User: The target is a JAB domain-containing protein, and the binder is a nanobody.

Target sequence: MWKQEAEKHFQGCKPAEGCGLLAEKDGKEFFWPCKNLASHLDVEITFAIDPLDYAACEDSGAEVLAVIHSHVEGGAEPSEADKKNCRIFMLDWYIYSIQDDNWHYMETELC

Starting nanobody: QVQLVESGGGLVQPGRSLRLSCAASGYTGTFLRMAWYRQAPGKQRELVASIFLSGRTDYADSVKGRFTISRDNGKNTVYLQMNSLKPEDTAVYYCNVDFGPYWGQGTQVTVSS

The predicted pose of the binder on its target:
Amino acid sequence: MWKQEAEKHFQGCKPAEGCGLLAEKDGKEFFWPCKNLASHLDVEITFAIDPLDYAACEDSGAEVLAVIHSHVEGGAEPSEADKKNCRIFMLDWYIYSIQDDNWHYMETELC
Amino acid sequence: QVQLVESGGGLVQPGRSLRLSCAASGYTGTFLRMAWYRQAPGKQRELVASIFLSGRTDYADSVKGRFTISRDNGKNTVYLQMNSLKPEDTAVYYCNVDFGPYWGQGTQVTVSS
Repeated sequence: MWKQEAEKHFQGCKPAEGCGLLAEKDGKEFFWPCKNLASHLDVEITFAIDPLDYAACEDSGAEVLAVIHSHVEGGAEPSEADKKNCRIFMLDWYIYSIQDDNWHYMETELC
Repeated sequence: QVQLVESGGGLVQPGRSLRLSCAASGYTGTFLRMAWYRQAPGKQRELVASIFLSGRTDYADSVKGRFTISRDNGKNTVYLQMNSLKPEDTAVYYCNVDFGPYWGQGTQVTVSS
């Protein structure tokens, strides 16, 4: 259910990587779409969730369970940058490969 | 876990200056981006200024020419020099590092005659 919502969002973000959060409220998991600020910055970064979208998710009363982002080209395997971001957020992480139409999951403890 | 502590706020008259500081701890590396946000009562939090490790800076239009962001990488500390303060700058100021999810308690800036 949330994966289908995430995939729709990621298609709309192309050619940029899309991102969002897996959140839970009242026992239901859902996808919270976020802006990837890297696509709007003239700097050497590939992924940056807008902290305002993260804050808004928490302010809505939801619990953030994981970070989710897409790879447009290539597989769902995490890059070294993805692993560093996982360690910074200290959250579980999902990556969707649009090219391969598959998912990769990382537990925060294994990043 | 990254911890952020903002300081330097206060009550000042219009036209005066303040210098904010934010110390980051719980991370041994250097942050790519450090930034200041603010939230006025009844309003959404907004970006004020950001600074990258390269030295690039970005400012909100409302503060350009009055505010200056800087950083000390040895101390993992970001600063905001706020000159020519206006009542509309009244807000709680928060820092943020590397687009992460961590926020401190903020520091209150009040500009009132």

What is the site like?

Expert: It is a largely hydrophobic surface of loops and helices, including target Leu37 to Tyr54, Ile88 and Phe89. Every structure and outcome here is computed, with a prediction rather than an assay deciding each verdict. Numbering is sequential along each chain and follows no antibody scheme.

User: The first trial swaps binder Arg56 to Asn in CDR2, plus Asp98 to Ile, Pro101 to Val and Tyr102 to Asn in CDR3. On the target, the originals respectively touch Asp42 and Val43, graze Ile88, meet Tyr54 and Phe89, and hydrogen-bond to Ile88's backbone. Should this go into affinity maturation?

Expert: Optional; predicted binding seems unaffected. The pose shifts, and binder Val101 keeps proline's partners while both hydrogen bonds from positions 56 and 102 disappear. New packing against target Ile88 and Phe89 may offset the losses. The start remains the best design so far.

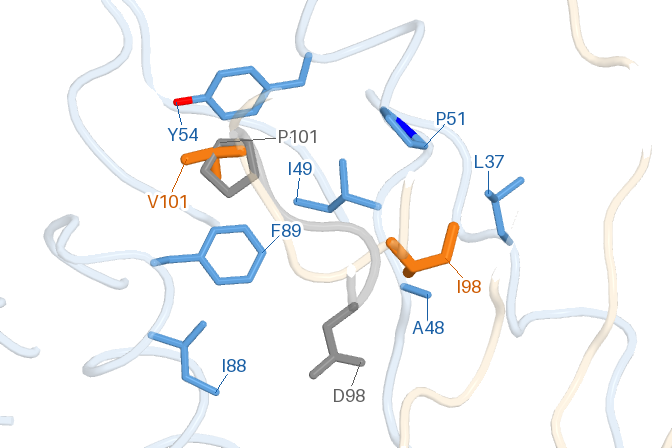
Pro101 to Val and Asp98 to Ile near target Tyr54, Ile88 and Phe89, with old side chains gray, new ones orange and target residues blue. Only one of the repeated predictions is pictured each time, with dashes for its possible hydrogen bonds; the text goes by what most predictions agree on, which may be fewer bonds.

User: In CDR3, Asn96 rests on target Pro51, and Phe99 on target Leu37, Leu41, Ile45, Ala48 and Pro51. Characterise the effect of Asn96 to Tyr with Phe99 to Asp.

Expert: Unfavourable: predicted binding suffers, and no reliable pose emerges. A carboxylate probably suits that greasy patch poorly, though the bulkier tyrosine could also contribute.

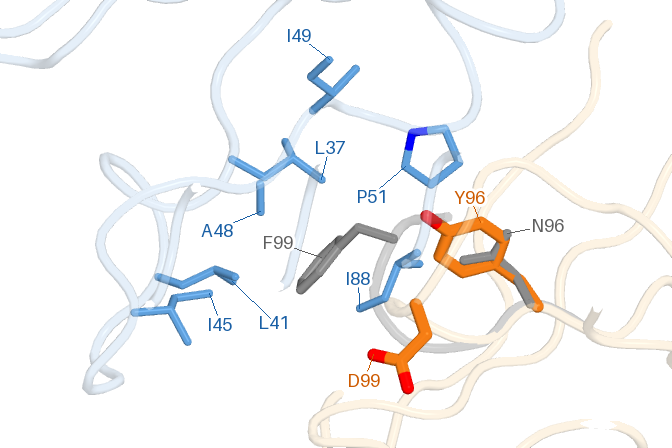
Phe99 to Asp and Asn96 to Tyr, overlaid on the earlier pose near target Leu37, Leu41 and Pro51.

User: Binder Arg56 hydrogen-bonds to target Asp42's backbone, and Pro101 lies against target Tyr54 and Phe89. Categorise Arg56 to Ser with Pro101 to Val: affinity-enhancing, affinity-reducing or affinity-neutral.

Expert: Affinity-reducing, by prediction, with an uncertain pose. Serine may be too short to replace arginine, but neither swap is isolated.

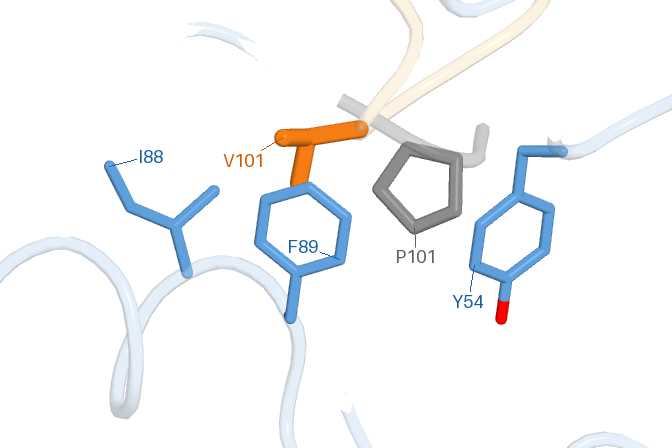
Pro101 to Val, overlaid on the earlier pose beside target Tyr54, Ile88 and Phe89.

User: Should Arg56 to Pro, Asn96 to Ser, Phe99 to Leu and Pro101 to Gln advance together? The old residues' target partners include Asp42, Pro51, Leu37 and Tyr54, respectively.

Expert: No; the set seems to undermine predicted binding. The nanobody cannot be placed reliably, perhaps because several contact points change at once.

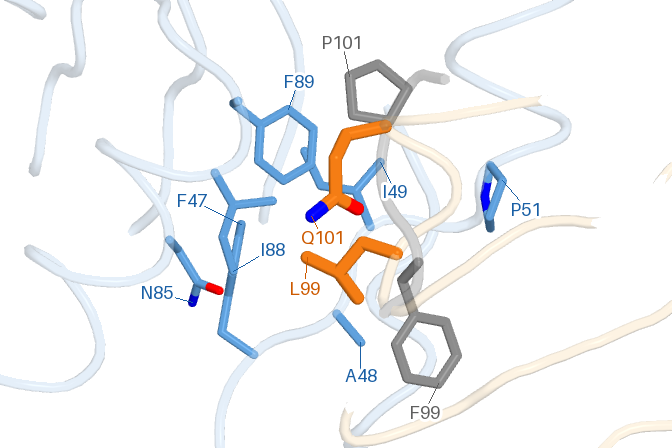
Phe99 to Leu and Pro101 to Gln, overlaid on the earlier pose near target Ala48, Pro51 and Phe89.

User: Characterise Pro101 to Arg alone, replacing the ring that meets target Tyr54 and Phe89.

Expert: Unfavourable: modelled binding suffers, and the pose is unresolved. In this version of CDR3, proline's rigidity may help shape the loop.

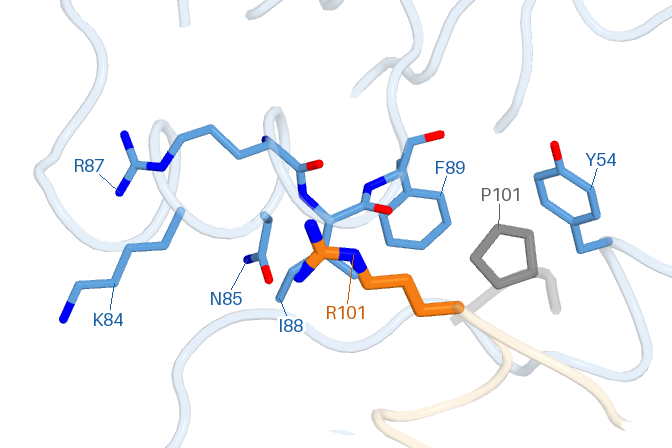
Pro101 to Arg, overlaid on the earlier pose near target Tyr54, Ile88 and Phe89.

User: Binder Phe99 covers the patch around target Leu37, while Gly100 grazes target Pro51 and Phe89. Categorise Phe99 to Leu with Gly100 to Leu.

Expert: Predicted to be affinity-reducing, without a dependable pose. Losing the aromatic face could cost packing, or replacing glycine could strain the loop.

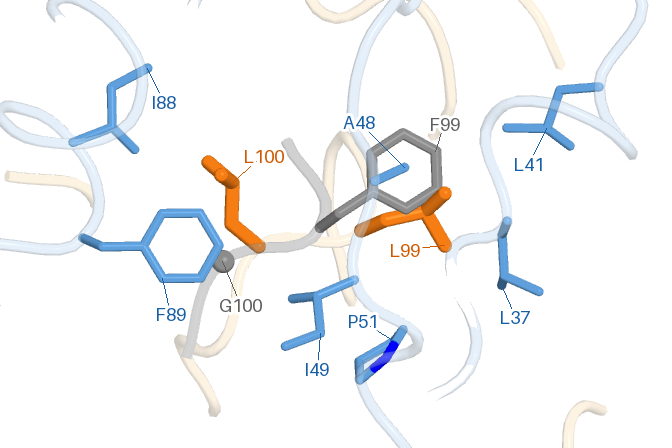
Phe99 to Leu and Gly100 to Leu near target Leu37, Pro51 and Phe89.

User: Should Pro101 to Gly, at the contact with target Tyr54 and Phe89, go forward?

Expert: No; it is expected to weaken binding. The placement is uncertain, but glycine plausibly removes packing surface and loosens the loop.

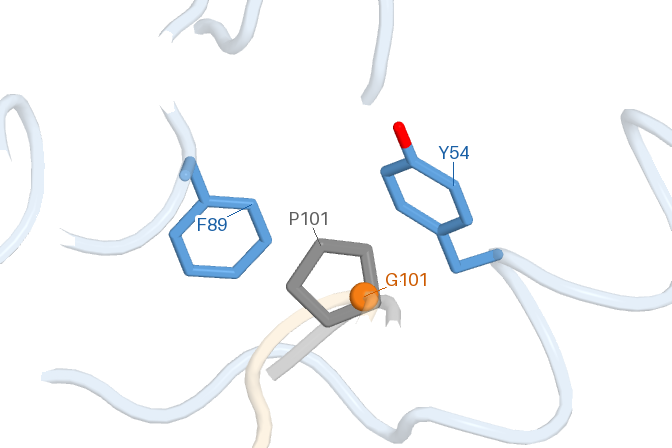
Pro101 to Gly, overlaid on the earlier pose beside target Tyr54 and Phe89.

User: In CDR2, Phe52 leans on target Val43. Characterise Phe52 to Tyr.

Expert: Neutral: predicted binding is essentially unaltered, although the pose is unreliable. Keeping an aromatic ring may be enough. The swap is not carried forward.

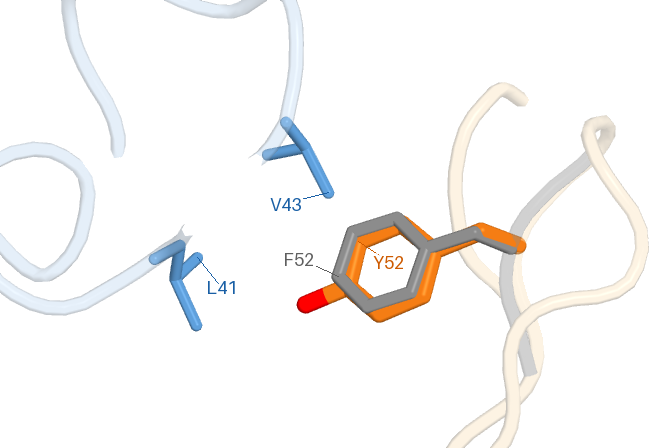
Phe52 to Tyr beside target Leu41 and Val43.

User: Categorise Asp98 to Val, Gly100 to Tyr, Pro101 to Lys and Tyr102 to Leu together. This CDR3 stretch touches target Pro51, Tyr54, Ile88 and Phe89.

Expert: Affinity-reducing in the prediction, with no settled pose. Replacing both glycine and proline may reshape the loop, though no single swap can be blamed.

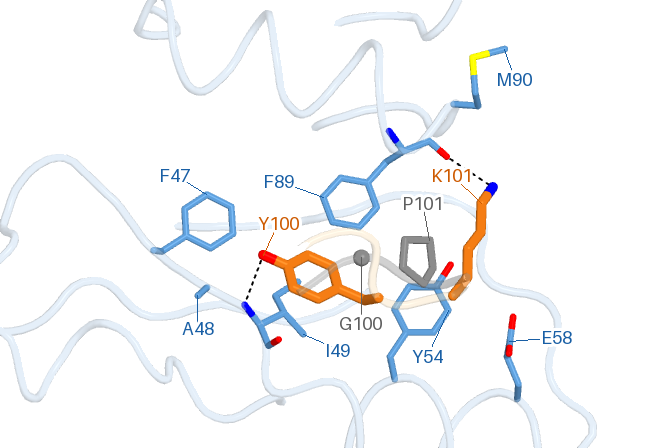
Pro101 to Lys and Gly100 to Tyr near target Tyr54, Glu58 and Phe89.

User: Should Arg56 to Ser with Pro101 to Leu enter maturation? The arginine contacts target Asp42 and Val43, and the proline target Tyr54 and Phe89.

Expert: No; the pair seems to undermine computed binding. With no trustworthy pose, contacts cannot explain why.

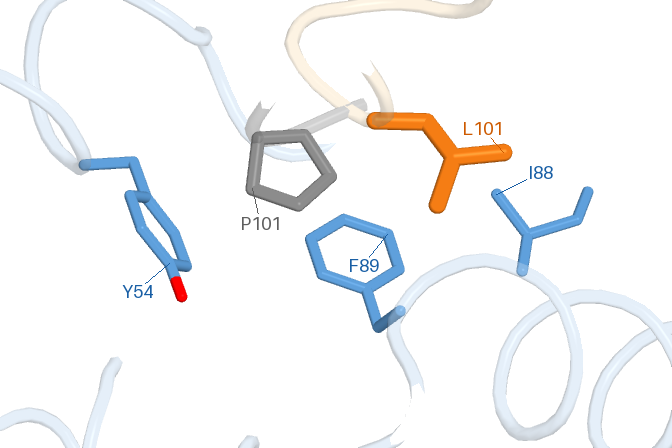
Pro101 to Leu, overlaid on the earlier pose beside target Tyr54, Ile88 and Phe89.

User: Ser54 in CDR2 has no consistent target partner. Characterise Ser54 to Asp.

Expert: Favourable: predicted binding improves. The aspartate also lacks a consistent partner, so contacts do not explain the gain. This becomes the best design so far, and Asp54 carries forward.

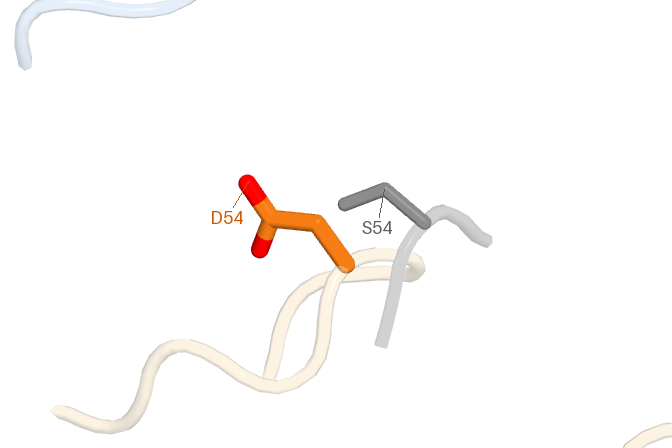
Ser54 to Asp, with no target residue near enough to draw.

User: On that design, categorise Phe52 to Val, Arg56 to Asn, Asn96 to Thr and Tyr102 to Trp. Their respective target partners are Val43, Leu41's backbone, Pro51 and Ile88.

Expert: Affinity-reducing, as modelled, and the pose is doubtful. Lost aromatic packing or hydrogen bonding could be responsible, but the swaps cannot be separated.

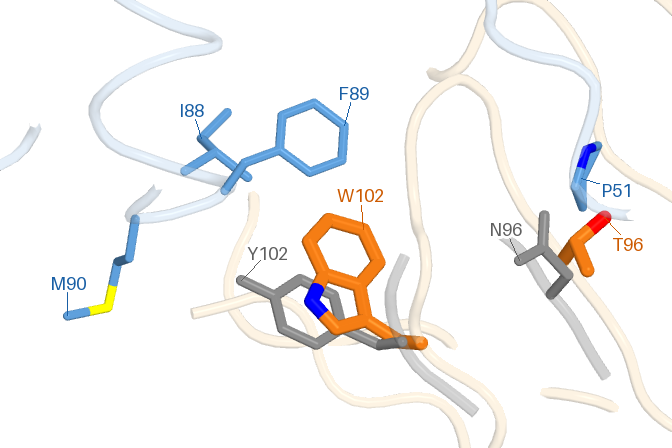
Tyr102 to Trp and Asn96 to Thr near target Pro51, Ile88 and Phe89.

User: Binder Asp98 now has no stable contact, while Pro101 still meets target Tyr54 and Phe89. Should Asp98 to Val with Pro101 to Ile advance?

Expert: Yes; the pair seems to boost predicted binding. Binder Ile101 keeps both aromatic partners, and Val98 brushes target Phe89. The pose shifts: binder Tyr27 reaches target Ile88, and binder Arg33 and Phe52 take over target Leu37. Binder Phe99 leaves target Leu37 and Leu41, and binder Arg45 leaves target Leu52. The gain may come from this overall repacking. Both swaps join Asp54 in the best design so far.

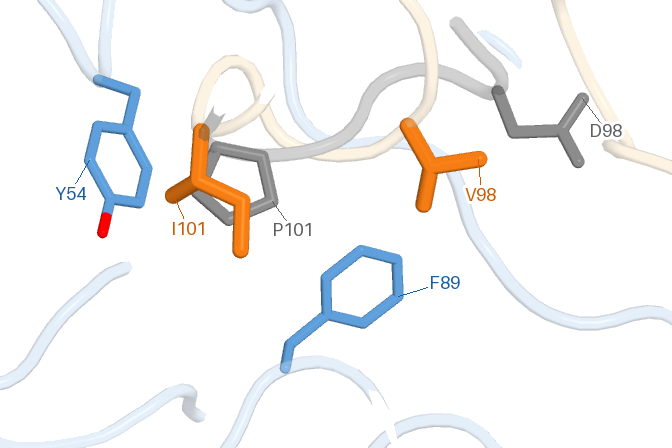
Pro101 to Ile and Asp98 to Val beside target Tyr54 and Phe89.

User: Arg33 in CDR1 lies on target Leu37, and binder Ile101 on target Tyr54 and Phe89. Characterise Arg33 to Leu with Ile101 to Arg.

Expert: Unfavourable: computed binding suffers. Both positions keep their partners, and Arg101 adds target Leu91 and a hydrogen bond to target Phe89's backbone, so the contacts leave the loss unexplained.

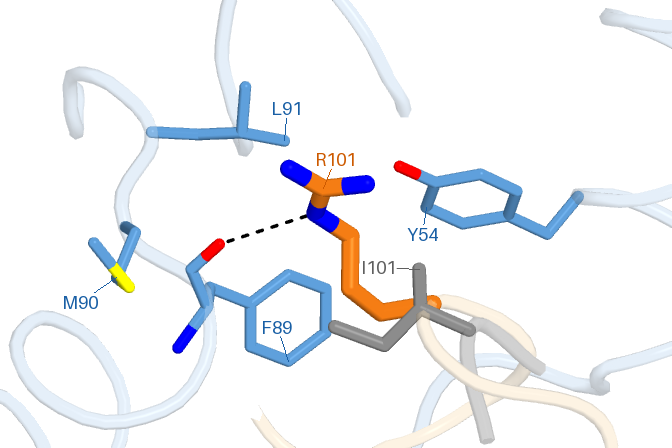
Ile101 to Arg near target Tyr54, Phe89 and Leu91.

User: Binder Phe52 now sits against target Leu37, Ala38 and His40. Categorise Phe52 to Asn.

Expert: Strongly affinity-reducing, by prediction, with no credible pose. A small polar amide probably cannot cover this loop as a ring does, which fits tyrosine being tolerated earlier.

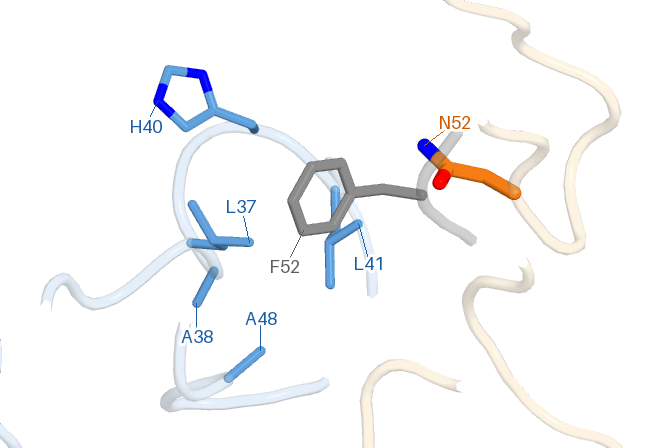
Phe52 to Asn near target Leu37, Ala38 and His40.

User: Thr28 in CDR1 makes no lasting target contact. Should Thr28 to Asp go into maturation?

Expert: Optional; predicted binding seems unaffected. The aspartate only grazes target Lys84, perhaps too loosely for the opposite charges to matter. The best design so far keeps threonine.

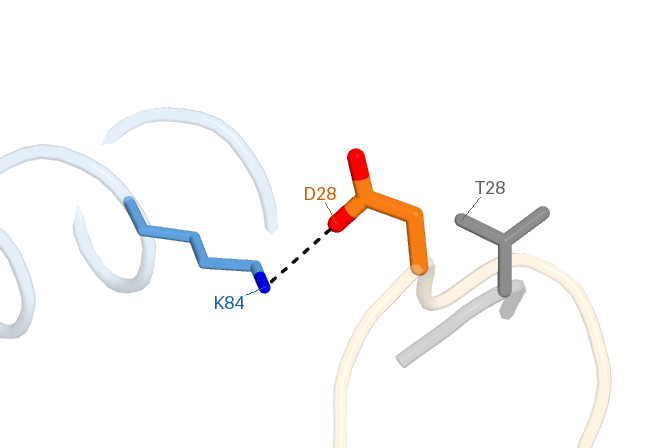
Thr28 to Asp beside target Lys84.

User: Characterise Arg56 to Gln, Phe99 to Lys, Ile101 to Ser and Tyr102 to Phe together. The phenylalanine now nestles among target Phe47, Ala48, Ile49, Asn85 and Phe89. The others contact target His40, Tyr54, Phe89 and Ile88's backbone.

Expert: Very unfavourable: predicted binding suffers greatly, and no pose is convincing. Putting lysine into a mostly nonpolar pocket while shrinking a nearby hydrophobic side chain is a plausible cause, though the four swaps are not separated.

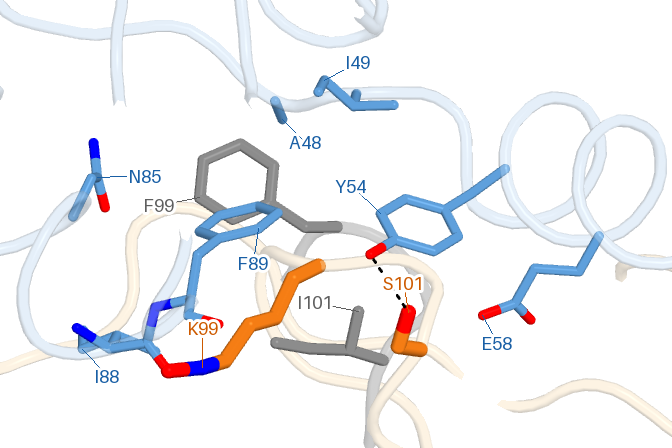
Phe99 to Lys and Ile101 to Ser near target Ile49, Tyr54 and Phe89.

User: Categorise Thr28 to Asp, Leu32 to Ile, Val98 to Asp and Ile101 to Arg. The threonine has no regular partner, the CDR1 leucine touches target Ile45 and Thr46, the valine brushes target Phe89, and the isoleucine meets target Tyr54 and Phe89.

Expert: Affinity-enhancing, as predicted, so all four are kept. Binder Asp28 forms a salt bridge with target Lys84, and Ile32 lightly touches target Ala38, Leu41, Thr46 and Phe47. Binder Asp98 makes a backbone-to-backbone hydrogen bond with target Ile49. Binder Arg101 lies against target Tyr54 and Leu91 and hydrogen-bonds to target Phe89's backbone, while binder Arg33 gains target Ala48.

The new polar contacts may work together. Asp28 alone is predicted to be neutral, and Arg101 appears in two unfavourable trials, so their value probably depends on the surrounding sequence.

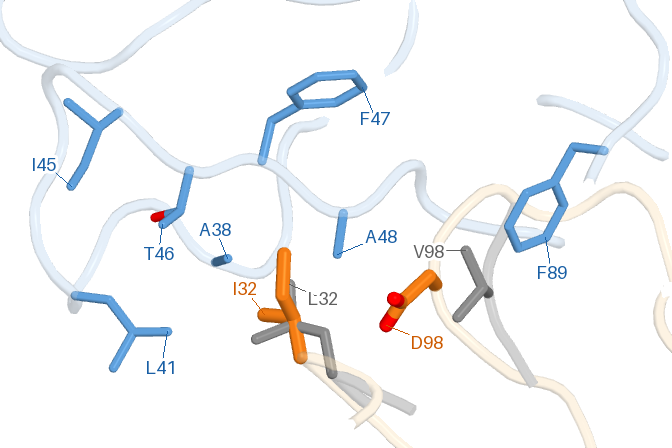
Leu32 to Ile and Val98 to Asp near target Ile45, Thr46, Phe47 and Phe89.

User: Which design is best overall?

Expert: That last one, with predicted binding far better than the start's and a moderately confident interface. It carries Thr28 to Asp, Leu32 to Ile, Ser54 to Asp and Pro101 to Arg, with position 98 back at its original aspartate.

Final nanobody: QVQLVESGGGLVQPGRSLRLSCAASGYDGTFIRMAWYRQAPGKQRELVASIFLDGRTDYADSVKGRFTISRDNGKNTVYLQMNSLKPEDTAVYYCNVDFGRYWGQGTQVTVSS

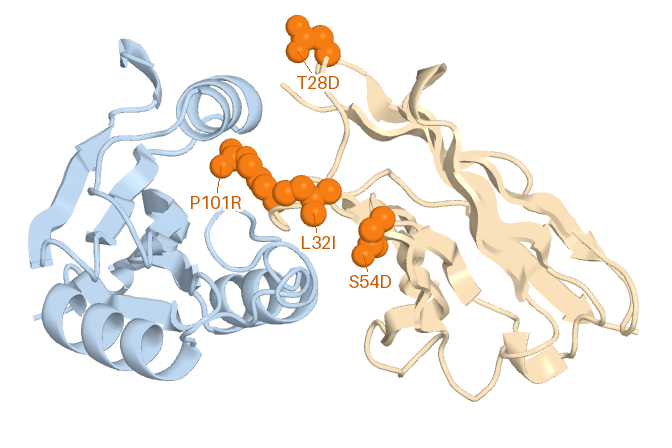
The final complex, with the target pale blue, the binder pale orange and side chains that differ from the start as orange spheres.

User: What does this target want from a binder?

Expert: The predictions favour aromatic packing with polar contacts around it. Binder position 52 has the clearest case for a ring, covering target Leu37, Ala38 and His40. Binder Phe99 sits among target Phe47, Ile49, Asn85, Phe89 and Trp93, and every trial replacing it fares worse, though always with other swaps present. Binder Tyr37, Asn96 and Trp103 surround target Pro51, while binder Tyr27 and Tyr102 engage the helix bearing target Ile88 and Phe89.

Around that core, the predictions favour binder Asp54, which ends up against target Leu41, and the combination of Asp28, Ile32, Asp98 and Arg101. Position 101 appears to need a side chain that can lie against target Tyr54, with proline, isoleucine or arginine serving in different contexts. They argue against a small polar residue at 52, glycine at 101 and, less directly, charge or leucine at 99.